# Mutating a helical minibinder against an RmlC-like cupin

The target was an RmlC-like cupin from Annulohypoxylon, possibly a single domain of a larger protein.

Target sequence: MAAKQLMTPPDIPVNLVRAKAGETFMLGTVQIRVMEDGSNTHDRLGTAEFIVPPNTDGPPKHWHEMHDETFLVLSGRMRFFIKDGGIVDCTEGDYVTVPVRSVHTWGTLDEGCKFPNTFTPAYYINYFKLLSQLSEAGKPMDKEINAKAMTYFATIGVD

Starting binder, 63 residues: MTKLEKYIEKYEALVKLQKEYQEPAEKNVKELVENDPESSYKFMKEVLKEFSKRRDEIYEKYA

Backbone model:
Amino acid sequence: MAAKQLMTPPDIPVNLVRAKAGETFMLGTVQIRVMEDGSNTHDRLGTAEFIVPPNTDGPPKHWHEMHDETFLVLSGRMRFFIKDGGIVDCTEGDYVTVPVRSVHTWGTLDEGCKFPNTFTPAYYINYFKLLSQLSEAGKPMDKEINAKAMTYFATIGVD
Amino acid sequence: MTKLEKYIEKYEALVKLQKEYQEPAEKNVKELVENDPESSYKFMKEVLKEFSKRRDEIYEKYA
């Protein structure tokens, strides 16, 4: 069986998402465009584009128990907040890897930013979809609801 | 066990563990929008603790 597979090209398609395509929704003032939800990769990776306006606060500081994630700043300025009060400003071309168990958050000041955010595994993309659904259902985005949502995505806030 | 066999077994164990977490978590995600049961949240906190423990054990086993 394995030898036969190596003798013929597989027919798994390449998947293209054009710049204006992909499921798009808002999380507050942040626009999220899902480019790969993991369905084409057996959940091994997923990617969503974030367009973040100026003066945007990100989530509270947190870490993940399941996924690694990456950020590639395509434009603007993105501020990362890391462990022990560290602050790193990222601009066009800068790349950030957040491994499992790395405490972080991010935000913007007087300049917005745009970046693809890639996750391995892809499951975490559904966290953003959940937050959008909760907003549409009129559920308050209070501390308790957010803590539950974070837990369901293997994410733990720093107190 | 060869290096390749060790790598494959580690990877398969991690994928299985991921699915064991995702399955109950996906159910709770659906319920959070509709009815938000507190007992489901308490359960998932314990599942998360077990996930983290099992992941560390897999990394140790195949170190």
């Amino acid at each position: 069986m394995a030898a036969k597979q190596l003798m013929t090209p597989p027919d798994i398609p390449v998947n293209l998402v054009r710049a204006k395509a992909g499921e798009t929704f808002m999380l507050g003032t942040v626009q999220i465009r899902v480019m790969e939800d993991g369905s084409n990769t057996h959940d091994r990776l997923g990617t969503a584009e974030f367009i973040v306006p100026p003066n945007t606060d990100g989530p509270p500081k947190h870490w993940h128990e399941m996924h690694d994630e990456t950020f590639l700043v395509l434009s603007g300025r993105m501020r990362f907040f890391i462990k022990d009060g560290g602050i790193v400003d990222c601009t066009e071309g800068d790349y950030v890897t957040v491994p499992v168990r790395s405490v972080h958050t991010w935000g913007t000041l007087d300049e917005g930013c745009k970046f693809p955010n890639t996750f391995t595994p892809a499951y975490y993309i559904n966290y953003f979809k959940l937050l959008s659904q909760l907003s549409e259902a009129g559920k308050p985005m209070d501390k308790e609801i957010n803590a539950k949502a974070m837990t369901y995505f293997a994410t733990i806030g720093v107190d | 066990m060869t290096k390749l066999e060790k790598y494959i077994e580690k990877y398969e164990a991690l994928v299985k563990l991921q699915k064991e977490y995702q399955e109950p978590a996906e159910k709770n995600v659906k319920e959070l929008v509709e009815n938000d049961p507190e007992s489901s949240y308490k359960f998932m906190k314990e599942v998360l603790k077990e996930f983290s423990k099992r992941r560390d054990e897999i990394y140790e086993k195949y170190a």

The site combined a helical surface, including target Leu130, Leu134, Lys148 and Tyr152, with loops carrying Glu65, Met66, Val100 and Arg101. The binder met it with two helices.

All structures were predicted, and each effect came from comparing modelled interfaces, with nothing measured. Each mutant was built on and compared with the parent, the best binder up to that point.

## 1. M44L and D56E

In helix 2, binder Met44 lay against target Tyr152, and binder Asp56 formed a salt bridge with target Arg101. In predicted binding, the parent had a large advantage over this mutant.

The mutant could not be placed reliably on the target. Both mutations preserved chemical character, so shape or reach may have mattered, but their effects could not be separated.

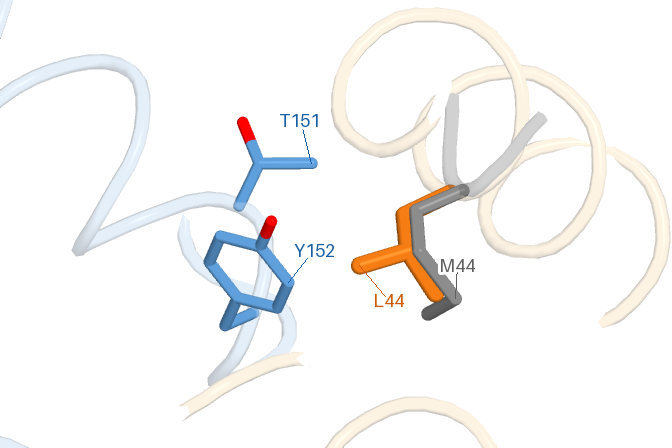
M44L beside target Thr151 and Tyr152, with the old side chain gray, the new one orange and target residues blue. Throughout, dashed lines are the polar contacts of just the one model drawn; the text counts only contacts that most of the models share.

## 2. V33A

Binder Val33, in helix 1, grazed target Leu130, Gln133, Leu134, Ala137 and Lys139. The predicted effect of V33A on affinity was detrimental.

Ala33 made only a backbone hydrogen bond to target Lys139. Valine's light contacts probably added up to useful cover for the leucine patch.

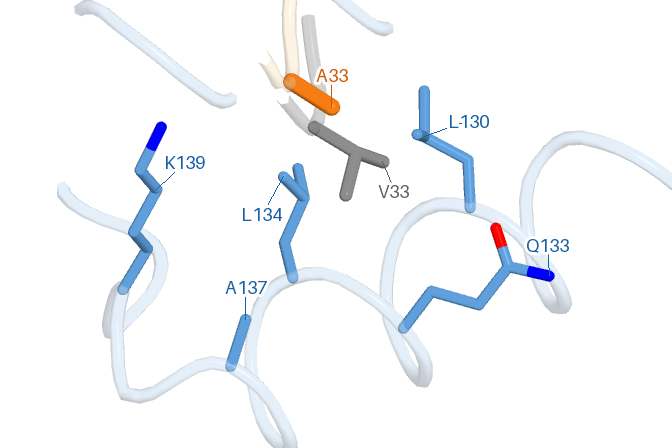
V33A with target Leu130, Gln133, Leu134, Ala137 and Lys139.

## 3. L32K and R55Q

Binder Leu32 nestled among target Leu134, Lys148, Ala149 and Tyr152, its backbone hydrogen-bonded to Lys139. Binder Arg55 bonded to the backbone of target Glu65 and touched Val100, close to the similarly charged Arg101. Versus the parent, the mutant was predicted to bind worse.

Lys32 only brushed target Tyr152, while Gln55 kept the backbone bond but left Val100. Contacts also shifted along helix 1. Lysine plausibly suited the greasy patch near target Lys148 poorly, though either mutation could have contributed.

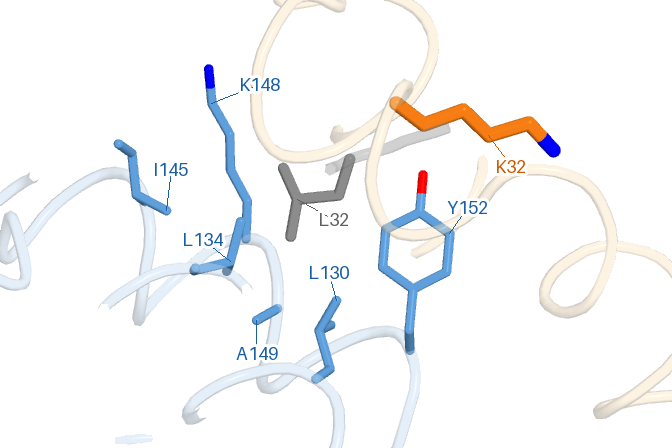
L32K with target Leu130, Leu134, Ile145, Lys148, Ala149 and Tyr152.

## 4. L32F and M44G

Binder Leu32 and Met44 both touched target Tyr152, from opposite helices of the binder. I read the prediction for this pair as a loss for binding.

Phe32 reached target Leu134, Ile145, Lys148 and Tyr152, but Gly44 merely skimmed Thr151, and binder Asp36 lost its contact and salt bridge with target Lys148. Glycine removes packing and tends to destabilize helices, which could have masked any benefit from phenylalanine.

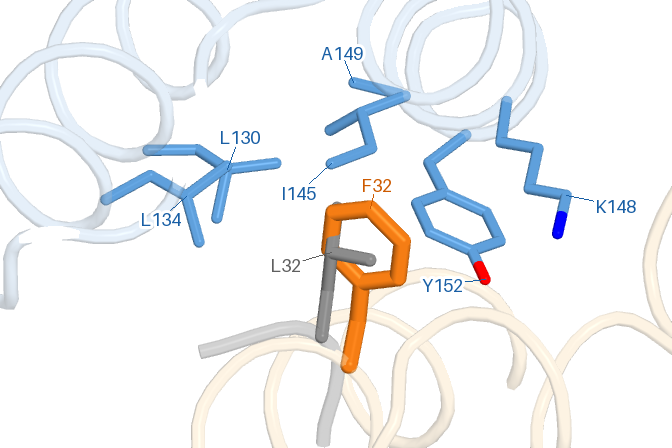
L32F with target Leu130, Leu134, Ile145, Lys148, Ala149 and Tyr152.

## 5. Y21F

Binder Tyr21, in helix 1, rested on target Met66 and Ala154 and hydrogen-bonded to the backbone of Thr151. Against the parent, the predicted advantage went to Y21F, which became the new parent.

Phe21 gave up the hydrogen bond, kept the packing and added target Tyr152. In this largely nonpolar spot, the hydroxyl's bond may not have repaid the cost of shedding water.

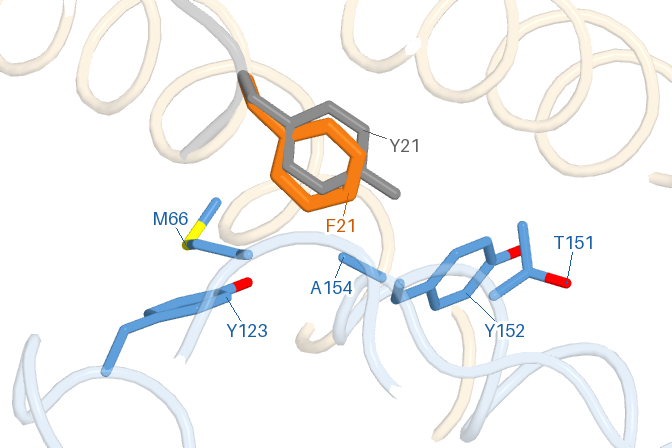
Y21F with target Met66, Tyr123, Thr151, Tyr152 and Ala154.

## 6. F21W and D56N

Binder Phe21 sat among target Met66, Tyr152 and Ala154, while binder Asp56 paired with target Arg101. The expected effect of these mutations on affinity was strongly detrimental.

No dependable binding mode emerged. Tryptophan may have been too bulky, and asparagine lacked the charge for a salt bridge; either could account for the result.

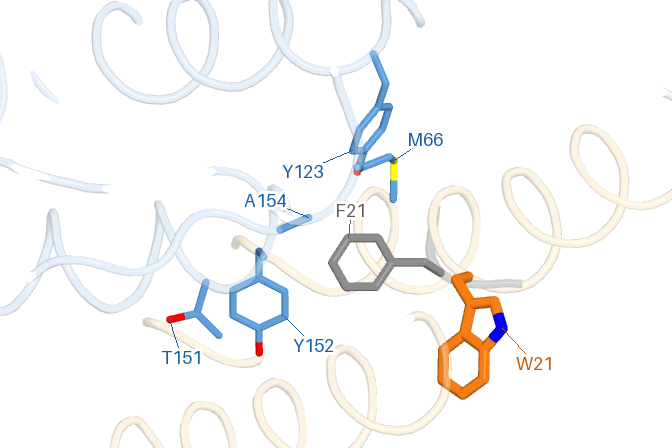
F21W with target Met66, Tyr123, Thr151, Tyr152 and Ala154.

## 7. F51Y and R55Y

In helix 2, binder Phe51 contacted target Glu65 and Met66, and binder Arg55 touched target Val100 near the positive Arg101. The mutant was predicted to bind better than the parent, and both mutations were carried forward.

Tyr51 kept the same partners, Tyr55 lay against target Val100 and Arg101, and binder Ser52 gained a backbone hydrogen bond with that arginine. Trading charge repulsion for ring packing was a plausible explanation, although neither mutation was tested alone.

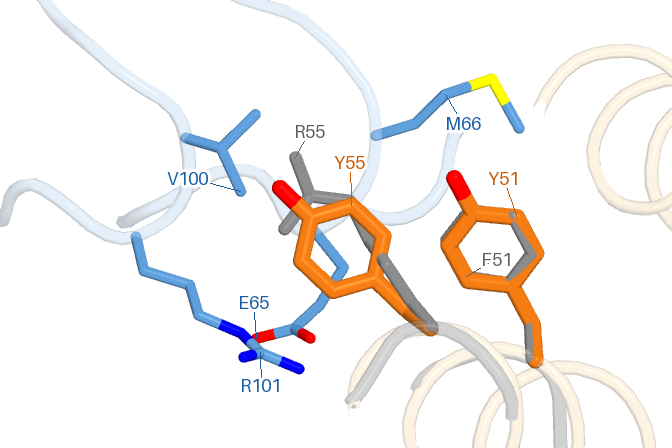
R55Y and F51Y with target Glu65, Met66, Val100 and Arg101.

## 8. Y11K

Binder Tyr11, in helix 1, made only glancing contact with target Arg44. I took Y11K to be a non-event for predicted binding, and the parent stayed.

Lys11 found no lasting partner, suggesting that this peripheral position contributed little.

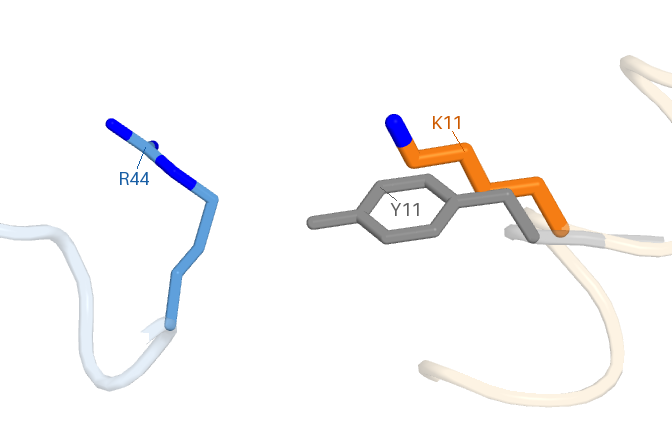
Y11K with target Arg44.

## 9. N35K

Binder Asn35, at the end of helix 1, had no persistent contact with the target. Comparing N35K with the parent, modelled binding favored the parent.

Lys35 made no steady contact either, but binder Leu32 lost its packing against target Lys148. Added positive charge near target Lys139 and Lys148 might have been unfavorable, though the contacts did not establish a cause.

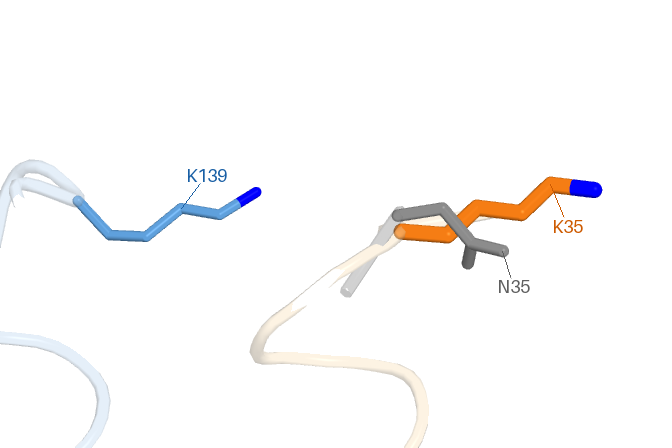
N35K with target Lys139.

## 10. M44I and D56I

Binder Met44 leaned on target Tyr152, and binder Asp56 supplied the negative partner for target Arg101. The computed effect of the two isoleucines on affinity was detrimental.

Ile44 retained target Tyr152 and added Thr151. Ile56 hardly reached Arg101, and binder Tyr55 also lost hold of it. Weaker engagement of that arginine seemed the likelier cause, without excluding a cost at position 44.

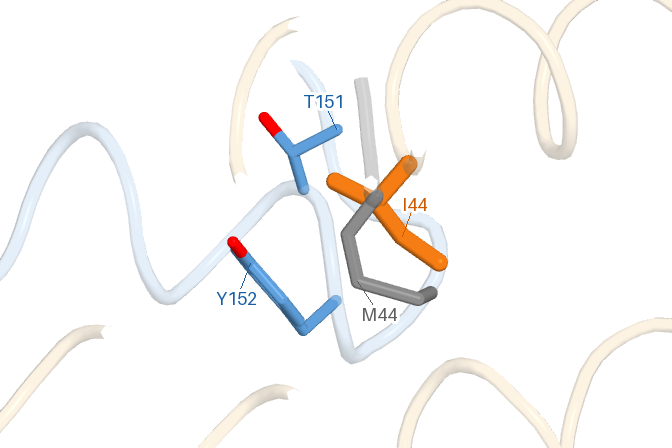
M44I with target Thr151 and Tyr152.

## 11. F21I and M44N

Binder Phe21 spanned target Met66, Tyr152 and Ala154, sharing the tyrosine with binder Met44. Relative to the parent, this mutant was expected to bind far worse.

Its position on the target was uncertain. Removing a ring and introducing a short polar side chain may together have stripped too much nonpolar surface from around target Tyr152.

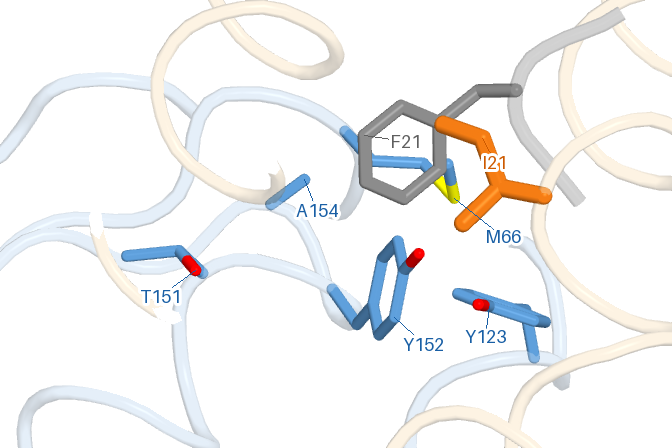
F21I with target Met66, Tyr123, Thr151, Tyr152 and Ala154.

## 12. Q22M

Binder Gln22, in helix 1, lay against target Tyr123. As I read the prediction, Q22M left binding about the same, and it was not kept.

Met22 touched target Met66 and Pro121 as well as Tyr123. The contacts did not explain why this broader packing brought no gain.

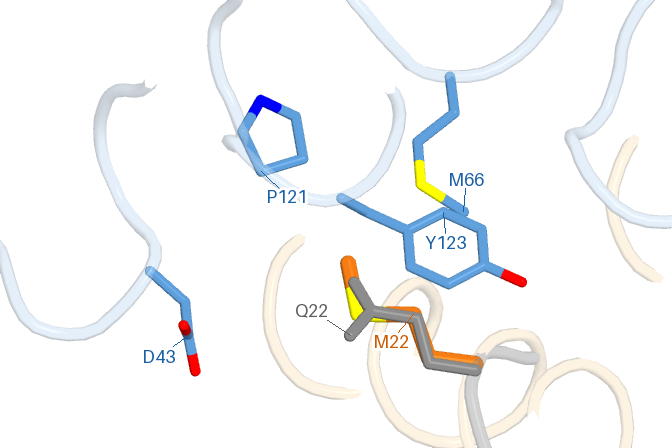
Q22M with target Asp43, Met66, Pro121 and Tyr123.

## 13. F21Y and S39K

Binder Phe21 contacted target Met66, Tyr152 and Ala154, whereas binder Ser39, early in helix 2, had no stable partner. In predicted binding, the parent came out far ahead.

Tyr21 kept that packing and restored the bond to the target Thr151 backbone. Lys39 made no steady contact, and binder Asp36 lost its salt bridge to target Lys148. The reversion undid the favorable change of mutant 5, and the extra positive charge may have compounded the loss.

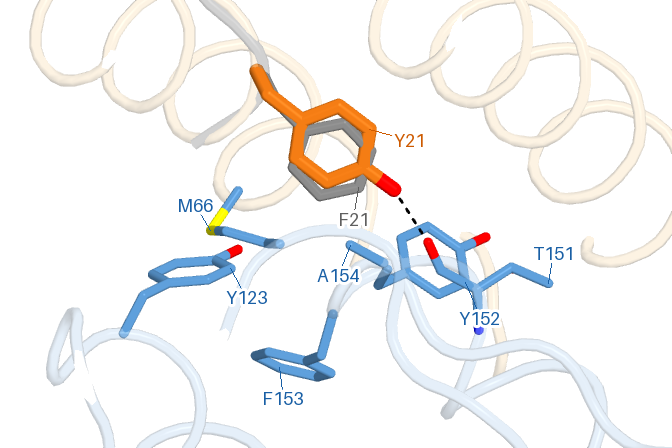
F21Y with target Met66, Tyr123, Thr151, Tyr152, Phe153 and Ala154.

## 14. F21V and K45S

Binder Phe21 occupied the space between target Met66, Tyr152 and Ala154, while binder Lys45, in helix 2, just brushed target Thr151. The predicted effect on affinity was severely detrimental.

The model gave no trustworthy complex. Valine was probably too small to replace the ring, although serine could also have weakened helix 2.

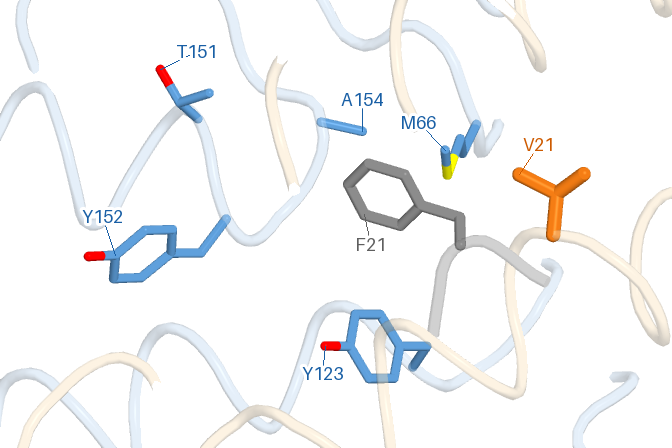
F21V with target Met66, Tyr123, Thr151, Tyr152 and Ala154.

## 15. V29G and L48Y

In the starting complex, binder Val29 met target Leu130, Tyr152 and Phe153, and binder Leu48 met target Glu65, Ala154 and Ile156. Versus the parent, the mutant was modelled to bind much worse.

It had no convincing placement. Glycine may have left a hole and loosened helix 1, while tyrosine may have crowded the leucine's site.

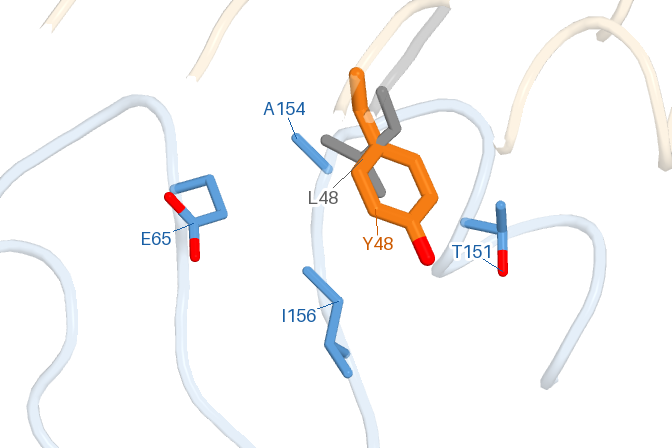
L48Y with target Glu65, Thr151, Ala154 and Ile156.

## 16. N28D and L48I

Binder Asn28, in helix 1, bordered target Tyr152, and binder Leu48 rested on target Glu65, Ala154 and Ile156. I saw this pair as a large predicted loss for binding.

Both positions kept their partners, and Ile48 added target Thr151, so the contacts did not explain the drop. Partly burying aspartate's charge, or placing a beta-branched residue in the helix, were possible costs.

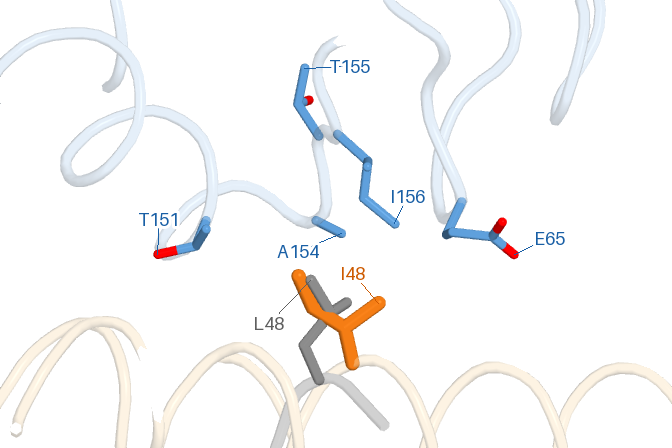
L48I with target Glu65, Thr151, Ala154, Thr155 and Ile156.

## 17. Q18E and L32F

Binder Gln18, in helix 1, touched target Met66 and Pro121. Binder Leu32 contacted target Leu134, Lys148, Ala149 and Tyr152, with a backbone bond to Lys139. Predicted binding favored the mutant over the parent, and both mutations were kept.

Glu18 held the same partners. Phe32 exchanged target Leu134 and the backbone bond for Ile145, binder Gln22 gained target Met66, and binder Asp36 lost its salt bridge. The ring may have filled its site better, but Q18E could also have supplied the gain. The contrast with mutant 4, where L32F accompanied M44G, cast suspicion on the glycine, though the parents differed.

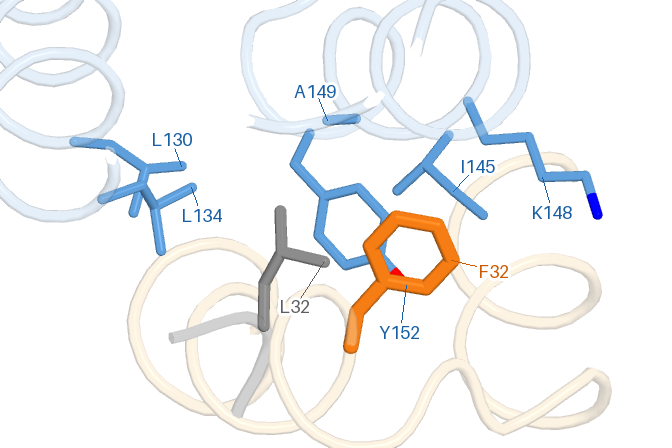
L32F with target Leu130, Leu134, Ile145, Lys148, Ala149 and Tyr152.

## What the predictions favored

The best design was mutant 17, carrying Q18E, Y21F, L32F, F51Y and R55Y. Its modelled interface was confident, and its predicted binding was far better than that of the starting binder.

Final sequence: MTKLEKYIEKYEALVKLEKEFQEPAEKNVKEFVENDPESSYKFMKEVLKEYSKRYDEIYEKYA

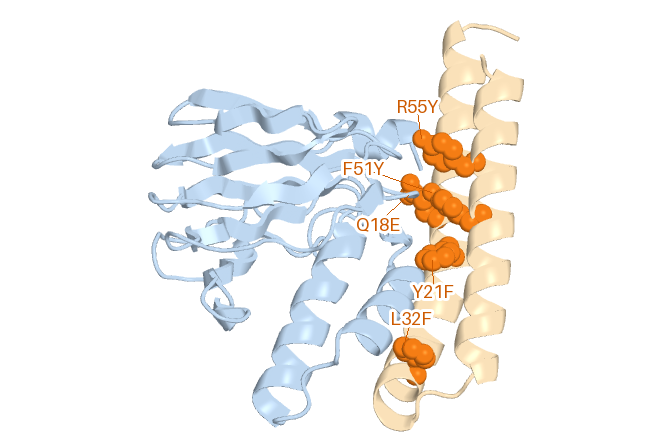
The whole final complex, with the target pale blue, the binder pale orange and side chains that differ from the start as orange spheres.

The predictions favored a nonpolar collar around target Tyr152, built from binder Phe21, Ala25, Val29, Phe32 and Met44. Phenylalanine at 21 was the only improvement shown in isolation. Binder Val33 covered target Leu130 and Leu134 and was preferred to alanine, while binder Leu48 lay over target Ala154 and Ile156.

At the target's loops, the favored arrangement put binder Tyr51 against Glu65 and Met66, and a ring at 55 and an aspartate at 56 against Arg101. Binder positions 11 and 22 tolerated the substitutions tried.

The predictions discouraged lysine at binder positions 32, 35 and 39, glycine in the contacting helices, and replacing Phe21, Met44, Leu48 or Asp56. Most of these warnings came from paired mutations, so the firmest were against tyrosine at 21, alanine at 33 and lysine at 35.